# Designing a minibinder against an SRPBCC family protein

How can a small protein cover a patch of exposed hydrophobic side chains while accommodating the charged groups around it? That is the problem at this site on an SRPBCC family protein from a Solirubrobacterales bacterium. Every structure and binding outcome here is computed, and none is measured.

Target sequence: MPTVTRKKKLSASPDQVYDLVSDPARLPDWWPRVVRVEDVAGRAGTERTRWTSVLGADSGRMLRLDYRCTAATRPRRYEWEHELDGTPYEAHLARQSFEIRITEAEGMSEVSLTTVNTLRGSARIAGFSMKKGQKELIDGALQALGKIFDGKAEG

Starting binder, 78 residues: MRREDFDPRLFRADDEEDLAYVRENYPIVFSDDPSEAELRALSRDEARATIAFLRAVMGLPELSPEEADELVEEVLRR

This is the structural model for those sequences.
């Protein structure tokens, strides 16, 4: 079961980073392929929050993935997981989760982003390649955070 | 949906029409306990649809056509 963790230092306080990454409405700003978020329920930054991420493709087709916050400890930790129960997606995924941990380092924030995917069924034919894809996804998200926080000079 | 109208690269994992087409024509894609023989006998289209479905539901970046073709060929070699 592949687990991928990537880290990045950001020129922002842990509170600033947390407030961005714990708000599902901000996902289009930094999460790869997310064009919008729909059906937000619950208060941002809390375990009751649920949302649908709408991902775009080059063809113009849209993919809707449902998520729920599973842990929120401001400003240090935010965790969410794919709501797979009752969807066709559970044929390929038993679990998909994401965790952000934020620590203060050298007057900046260090963000660790971890993803865990448990594959099922016919997904095994491509399991050998999944760690690379997970790394690319996570690095893309972290690079976008860097553009947001490190791209602002003198703030 | 007719066979010539279906493109695995454009597959939408939450689209009822795409899912119905794949369930009817490529049932191995949704198998949660496929046999070794079934996996070895995958057609190119079956492998491509399986890869596309998995990557879509994981939210992974899209592959270029060349990358997708290469991955499908590697799957079929294994």
């Amino acid at each position: 079961m592949p687990t991928v963790t990537r880290k990045k230092k950001l020129s922002a306080s842990p509170d600033q980073v947390y407030d961005l990454v714990s708000d599902p409405a901000r996902l289009p700003d930094w999460w790869p392929r997310v064009v919008r978020v729909e059906d937000v329920a619950g208060r941002a930054g809390t375990e009751r929050t649920r949302w649908t991420s709408v991902l775009g493709a080059d063809s113009g087709r849209m993919l809707r993935l449902d998520y729920r916050c599973t842990a929120a400890t401001r400003p240090r930790r935010y965790e969410w997981e794919h709501e797979l129960d009752g969807t066709p997606y559970e044929a390929h995924l038993a679990r998909q989760s994401f965790e952000i941990r934020i620590t203060e380092a050298e007057g900046m924030s260090e963000v660790s982003l971890t993803t865990v995917n448990t594959l099922r069924g016919s997904a095994r034919i491509a399991g050998f390649s999944m760690k690379k894809g997970q790394k690319e996804l996570i690095d893309g998200a972290l690079q976008a955070l860097g553009k947001i926080f490190d791209g602002k000079a003198e703030g | 949906m007719r066979r010539e109208d279906f493109d695995p690269r454009l597959f939408r994992a939450d689209d009822e029409e795409d899912l119905a087409y794949v369930r009817e024509n490529y049932p191995i894609v949704f198998s949660d306990d496929p046999s070794e023989a079934e996996l070895r006998a995958l057609s190119r289209d079956e492998a491509r649809a399986t890869i596309a479905f998995l990557r879509a539901v994981m939210g992974l970046p899209e592959l270029s056509p060349e990358e997708a073709d290469e991955l499908v060929e590697e799957v079929l070699r294994r």

Initially, the binder's third helix lays F53, L54, V57 and M58 across a surface that includes target Y89, L93 and M130. Binder L39, L42 and V75 gather around target I125, while loops approach target R33, R61 and R120. Each design makes substitutions in the incumbent, the best binder so far, and is compared with it.

## The central helix and flanking loops

Is the design with L39H and M58F expected to keep, gain or lose binding?

Prediction: It is likely to lose a great deal. In the incumbent, L39 in the second helix rests on target I125, and M58 in the third fits among target L93, N117, M130 and Q134. The variant cannot be placed reliably on the target. Histidine may be too polar for the first spot, or a rigid ring awkward in the second, but their effects cannot be separated.

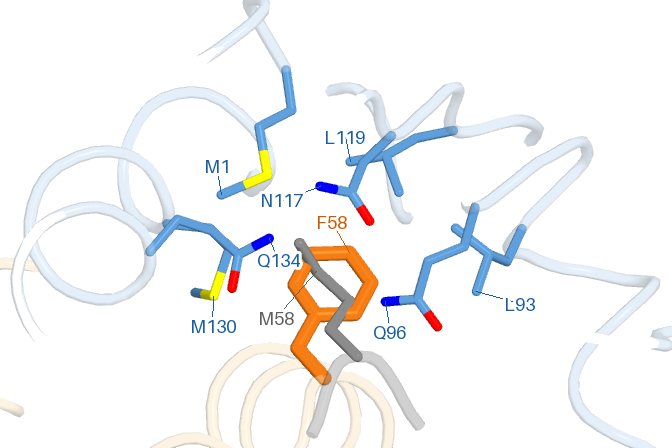
M58F near target L93, N117, M130 and Q134, with the old side chain gray, the new one orange and target residues blue. In every panel, a dashed line is a polar contact in that particular model; the text goes by what most predictions agree on, which may be fewer bonds.

If A13I, L19P, D33K and P34A were adopted, would they be worth keeping?

Prediction: No, modelled binding declines sharply. Binder loop residues A13 and P34 originally lie against target Y89 and G121/S122, respectively; L19 grazes target P88, and D33 has no stable partner. No convincing bound arrangement emerges afterward. Proline may disrupt the first helix at position 19, while removing it at 34 may loosen a contact loop.

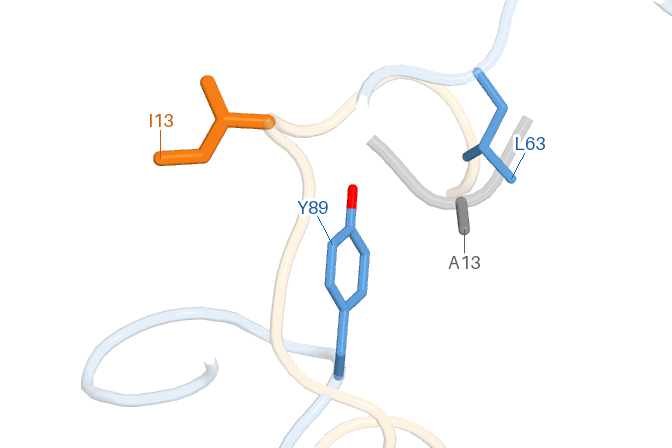
A13I beside target L63 and Y89, with the variant overlaid on the earlier design's pose.

Should we worry that S31R, D32P, V57L and V75L might wreck binding?

Prediction: There is cause for concern, as binding is predicted to worsen. Binder R31 remains peripheral, and P32 trades a salt bridge with target R120 for a backbone hydrogen bond to target G121. Binder L75 moves from target I125 and F128 to A126. In the central helix, L57 adds target L93 to its Y89 contact, but neighboring M58 loses L93 and its backbone bond to target Q96. The larger leucine may simply displace its neighbor.

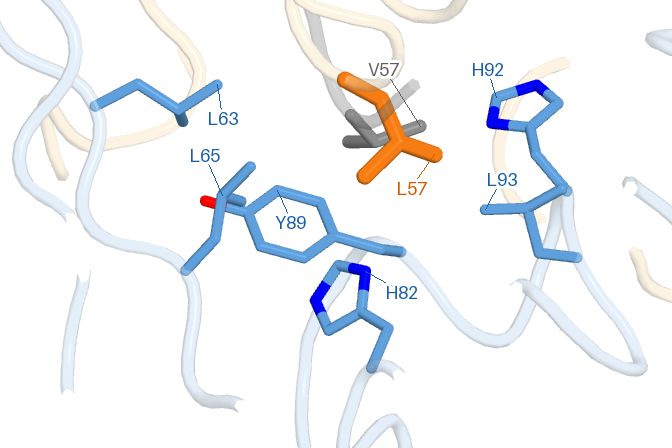
V57L among target L63, L65, H82, Y89, H92 and L93.

Does combining D14N, L42K, F53Y and L54Y favor or disfavor binding?

Prediction: It strongly disfavors computed binding. Before the change, binder D14 makes a backbone hydrogen bond to target Y89, and L42 covers target I125. Binder F53 meets target P88, Y89 and H92, while L54 sits against target L119, A123 and M130. The variant has no dependable pose. Putting a charge and hydroxyl groups into largely nonpolar contacts is a plausible cause, as is crowding at 54.

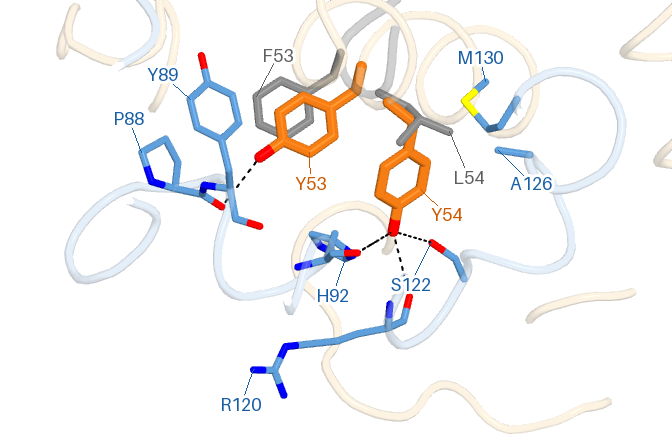
L54Y and F53Y with target P88, Y89, H92, A126 and M130.

## Around target R61 and M130

Do R12L and M58I make this a weaker binder?

Prediction: Not weaker; it is predicted to be stronger. Binder R12 sits in a loop near the like charges of target R61 and R64. Leucine removes that repulsion and contacts target A57 and R61, which may explain the gain. Binder I58 retains target L93, M130 and the backbone bond to Q96, though it gives up N117 and Q134. Neither substitution is tested alone, and both carry forward in the new incumbent.

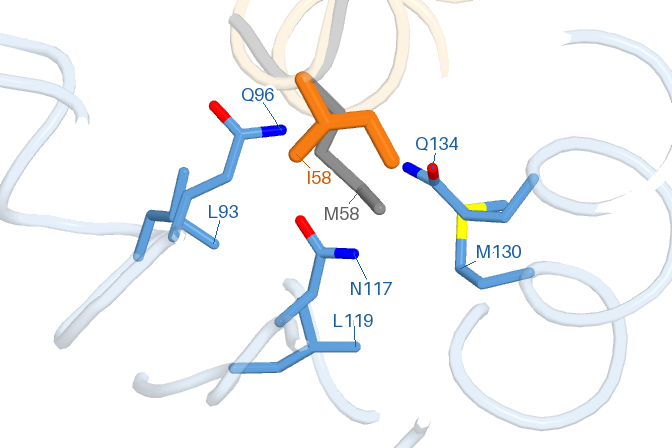
M58I surrounded by target L93, Q96, N117, L119, M130 and Q134.

Should the design with L12M, F30E, A56M and R78K be considered a downgrade from the incumbent?

Prediction: Yes, a large predicted downgrade. The substitutions replace binder L12 against target A57 and R61, R78 against target F128, and two marginal contacts: F30 near target P88 and A91, and A56 near target L63 and L65. The binding mode becomes uncertain. A charge at 30 or extra bulk at 56 could unsettle the binder, but the old contacts identify no single cause.

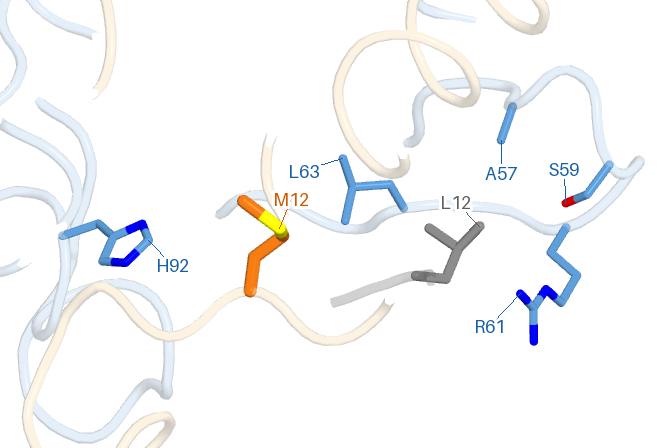
L12M near target A57, S59, R61 and L63, with the variant superimposed on the earlier pose.

What is expected of binding with L12R, E16P, I58M and A68L: no change, a gain or a loss?

Prediction: A gain is likely. Binder R12 again faces the like charge of target R61, and M58 regains target N117 and Q134 while adding M1 and losing M130. These reversions leave only E16P and A68L different from the start, so that pair accounts for the advance over it. Neither touches the target consistently. Proline near the start of the first helix and leucine in the fourth may instead help organize the binder. This design becomes the incumbent.

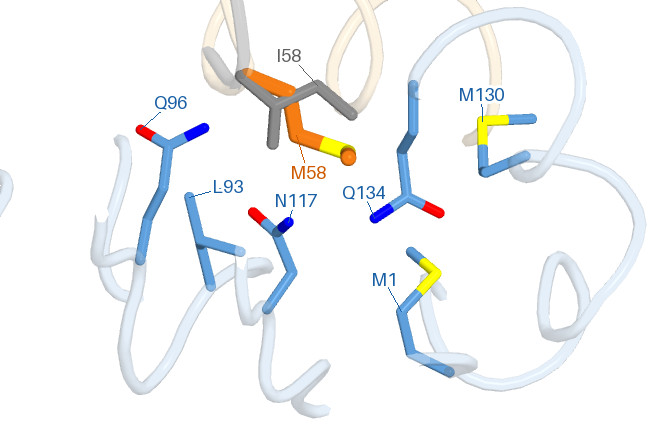
I58M with target M1, L93, Q96, N117, M130 and Q134.

Would R12W, L39M, G59L and L60E be worth adopting for binding purposes?

Prediction: No, predicted binding falls steeply. Binder W12 reaches target L63, M39 preserves contact with target S122 and I125, and L59 finds target W31, L55, F98 and L137. However, E60 exchanges packing on target L137 for hydrogen bonds to Q134, and binder M58 loses target L93 and Q96. Replacing the flexible glycine and charging its neighbor may distort the exit from the central helix, despite the added contacts.

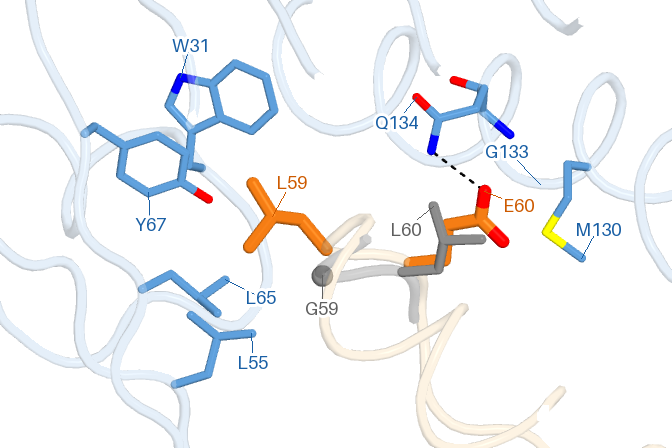
L60E and G59L near target W31, L55, L65, G133 and Q134.

## The target's P88–H92 patch

Is there reason to fear for binding with D32P and F53M?

Prediction: No, modelled binding stays about the same. Binder position 32 only skims the target near G121, before and after. M53 covers the same target P88, Y89 and H92 as phenylalanine, suggesting that a flexible hydrophobe can do the ring's job. Nearby, binder F30 gains target P88, and contacts with target L93 and Q96 pass from binder M58 to L54 and V57. The incumbent stays.

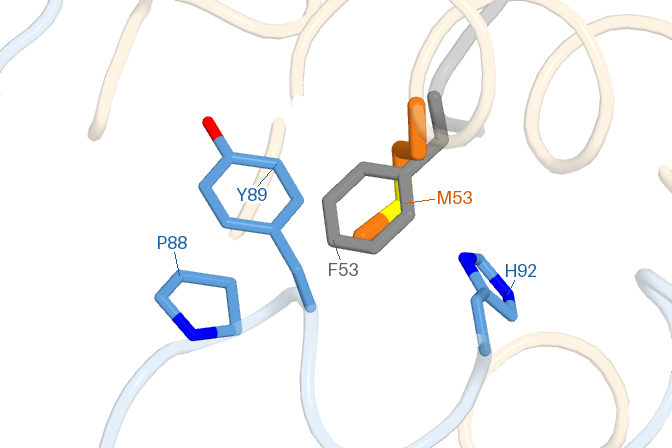
F53M against target P88, Y89 and H92.

Do I28A and F53M together favor or disfavor binding?

Prediction: They favor it in the model. Binder M53 again keeps the ring's partners, and loop position 28 only brushes target S122 with either side chain. Binder F30 settles on target P88, while D32 gains a salt bridge and a backbone hydrogen bond to target R120. Since the previous design also has F53M, the difference presumably comes from shrinking 28, retaining D32, or both. I28A and F53M enter the incumbent.

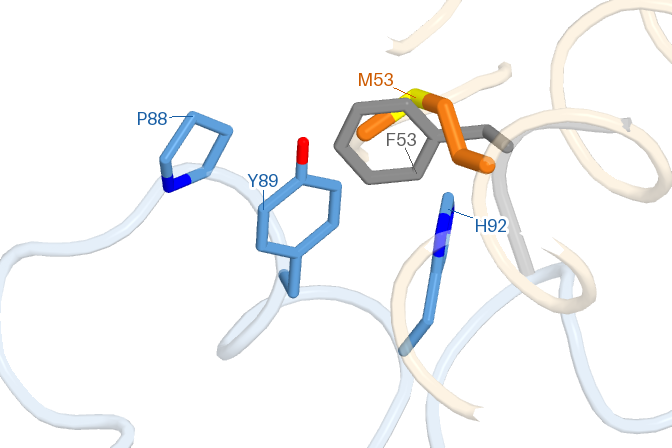
F53M alongside target residues P88, Y89 and H92.

## Around target I125

Might L42G and A47M weaken the binder?

Prediction: Yes, it is expected to be much weaker. Binder G42 loses leucine's contact with target I125, while M47 reaches that residue from the third helix, where alanine hardly did. Binder F30 also loses target P88, and D32 its backbone bond to target R120. The new methionine apparently does not compensate, perhaps because glycine leaves both a gap and a floppier loop.

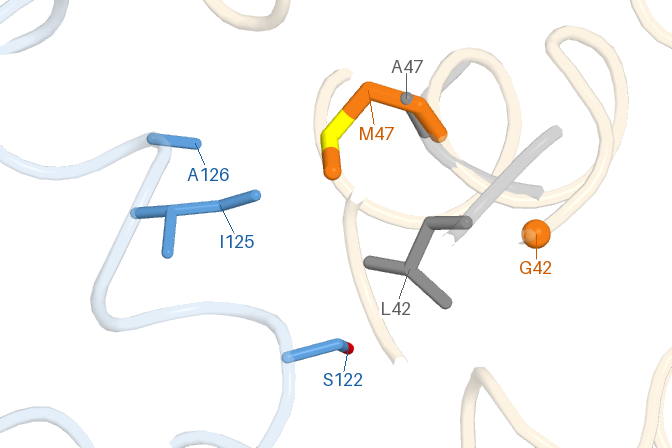
A47M and L42G beside target S122, I125 and A126.

Is the design with D15Q, P34S, L39Y and A47R a downgrade?

Prediction: Yes, a severe one by computation. Binder Q15 loses the salt bridge to target R61, and S34 loses proline's packing on target G121 and its backbone bond to R124. Binder Y39 keeps target S122 and I125 but drops R124, while R47 finds no steady partner. Weakening separate loop attachments at once probably contributes.

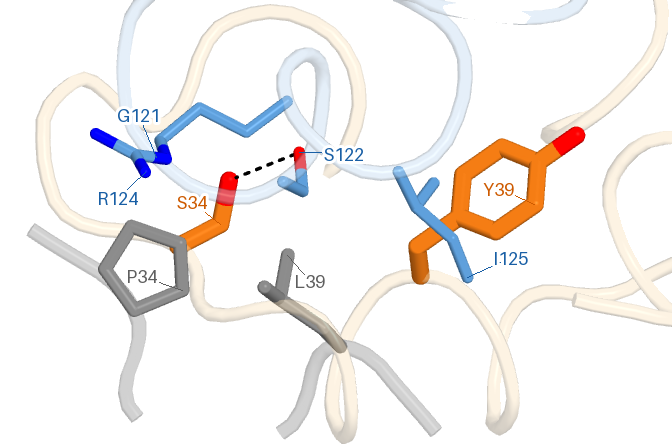
L39Y and P34S near target G121, S122, R124 and I125.

## The loops at the interface edge

With L19E and F30L, is binding expected to hold, rise or fall?

Prediction: It is likely to fall substantially. Binder L19 and F30 both lean on target P88 in the incumbent, and neither replacement maintains a target contact. The pose shifts, and backbone bonds from binder A13 and V29 to target Y89 and H92 disappear. Proline's nonpolar ring suits hydrophobic neighbors, so this pair may help position the surrounding loops.

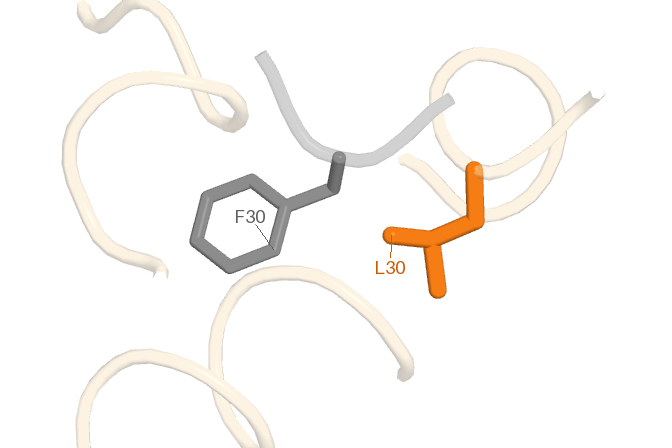
F30L, with the old binder overlaid on the new pose and no target residue near enough to draw.

If E62V and R78L were introduced, would they be worth keeping?

Prediction: No, computed binding declines. Binder E62, in the loop after the central helix, contacts target A57 and hydrogen-bonds to the backbone of target D58, despite their like charges. Valine loses both interactions and only grazes target R33. At the binder's terminus, L78 loses arginine's faint contact with target I125. Relieving repulsion may not repay the lost hydrogen bond.

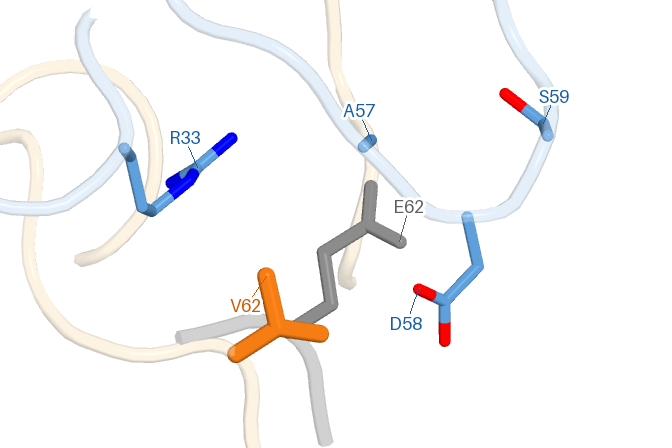
E62V near target R33, A57, D58 and S59.

Should we be worried about A13H, L60M, E62I and L71V?

Prediction: Yes, binding is predicted to worsen greatly. Binder H13 replaces a backbone bond to target Y89 with packing on P88 and Y89 and a bond to the R64 backbone. Binder M60 leaves target L137 for M130 and Q134, and I62 contacts target R33 and A57 but loses the D58 bond. Position 71 stays marginal, near target S129. The losses at 60 and 62 echo earlier designs, though the mixed contacts do not explain so large a drop.

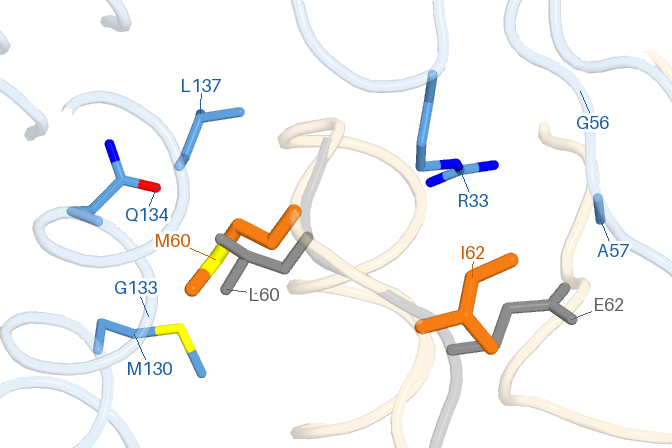
L60M and E62I with target R33, A57, M130, G133, Q134 and L137.

Does pairing L60D with V75Y favor or disfavor binding?

Prediction: It disfavors modelled binding. Binder D60 keeps its backbone bond to target R33 and hydrogen-bonds to Q134, but abandons L137, as glutamate and methionine do. In the fourth helix, Y75 retains target I125 and swaps A126 for F128. Leucine's shape may suit position 60 better, although the tyrosine could also be responsible.

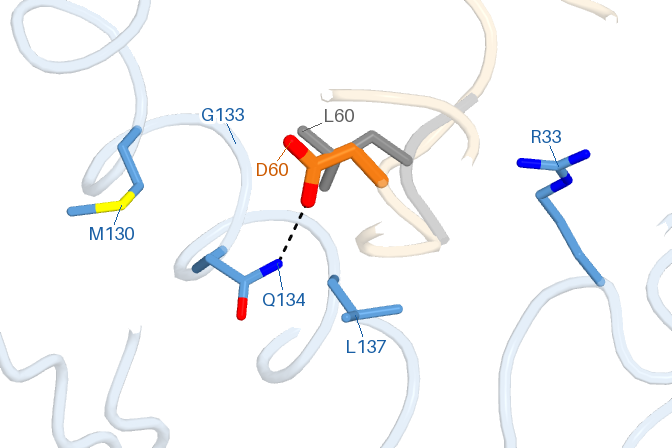
L60D among target R33, M130, G133, Q134 and L137.

## What the target wants from a binder

The best design overall carries E16P, I28A, F53M and A68L. It has a confidently modelled interface and is predicted to bind far better than the start.

Final binder: MRREDFDPRLFRADDPEDLAYVRENYPAVFSDDPSEAELRALSRDEARATIAMLRAVMGLPELSPEELDELVEEVLRR

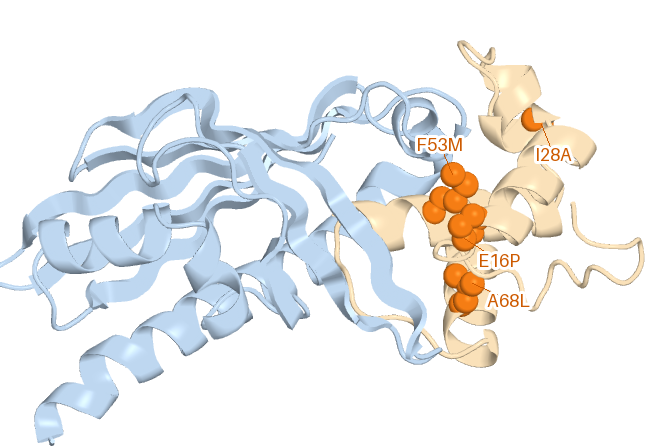
The final complex, with the target pale blue, the binder pale orange and side chains that differ from the start as orange spheres.

The predictions favor a hydrophobic central helix: methionine or phenylalanine at binder position 53 against target P88, Y89 and H92, with L54, V57 and methionine or isoleucine at 58 covering the surface around target L93 and M130. They also favor aliphatic L39, L42 and V75 around target I125, L19 and F30 on target P88, and L60 on target L137.

At the edges, the favored binder pairs D15, D32 and E36 with target R61, R120 and R124, respectively. It keeps P34 and G59 in its loops, and E62 bonded to the target D58 backbone. P16 and L68 appear useful together without steady target contact.

Because substitutions are tested in groups, the warnings apply to patterns more than to single residues. The predictions argue against charging or stripping away hydrophobic contacts, enlarging positions 54 and 58 to aromatic rings, and accepting new contacts at the cost of those that hold the loops in place.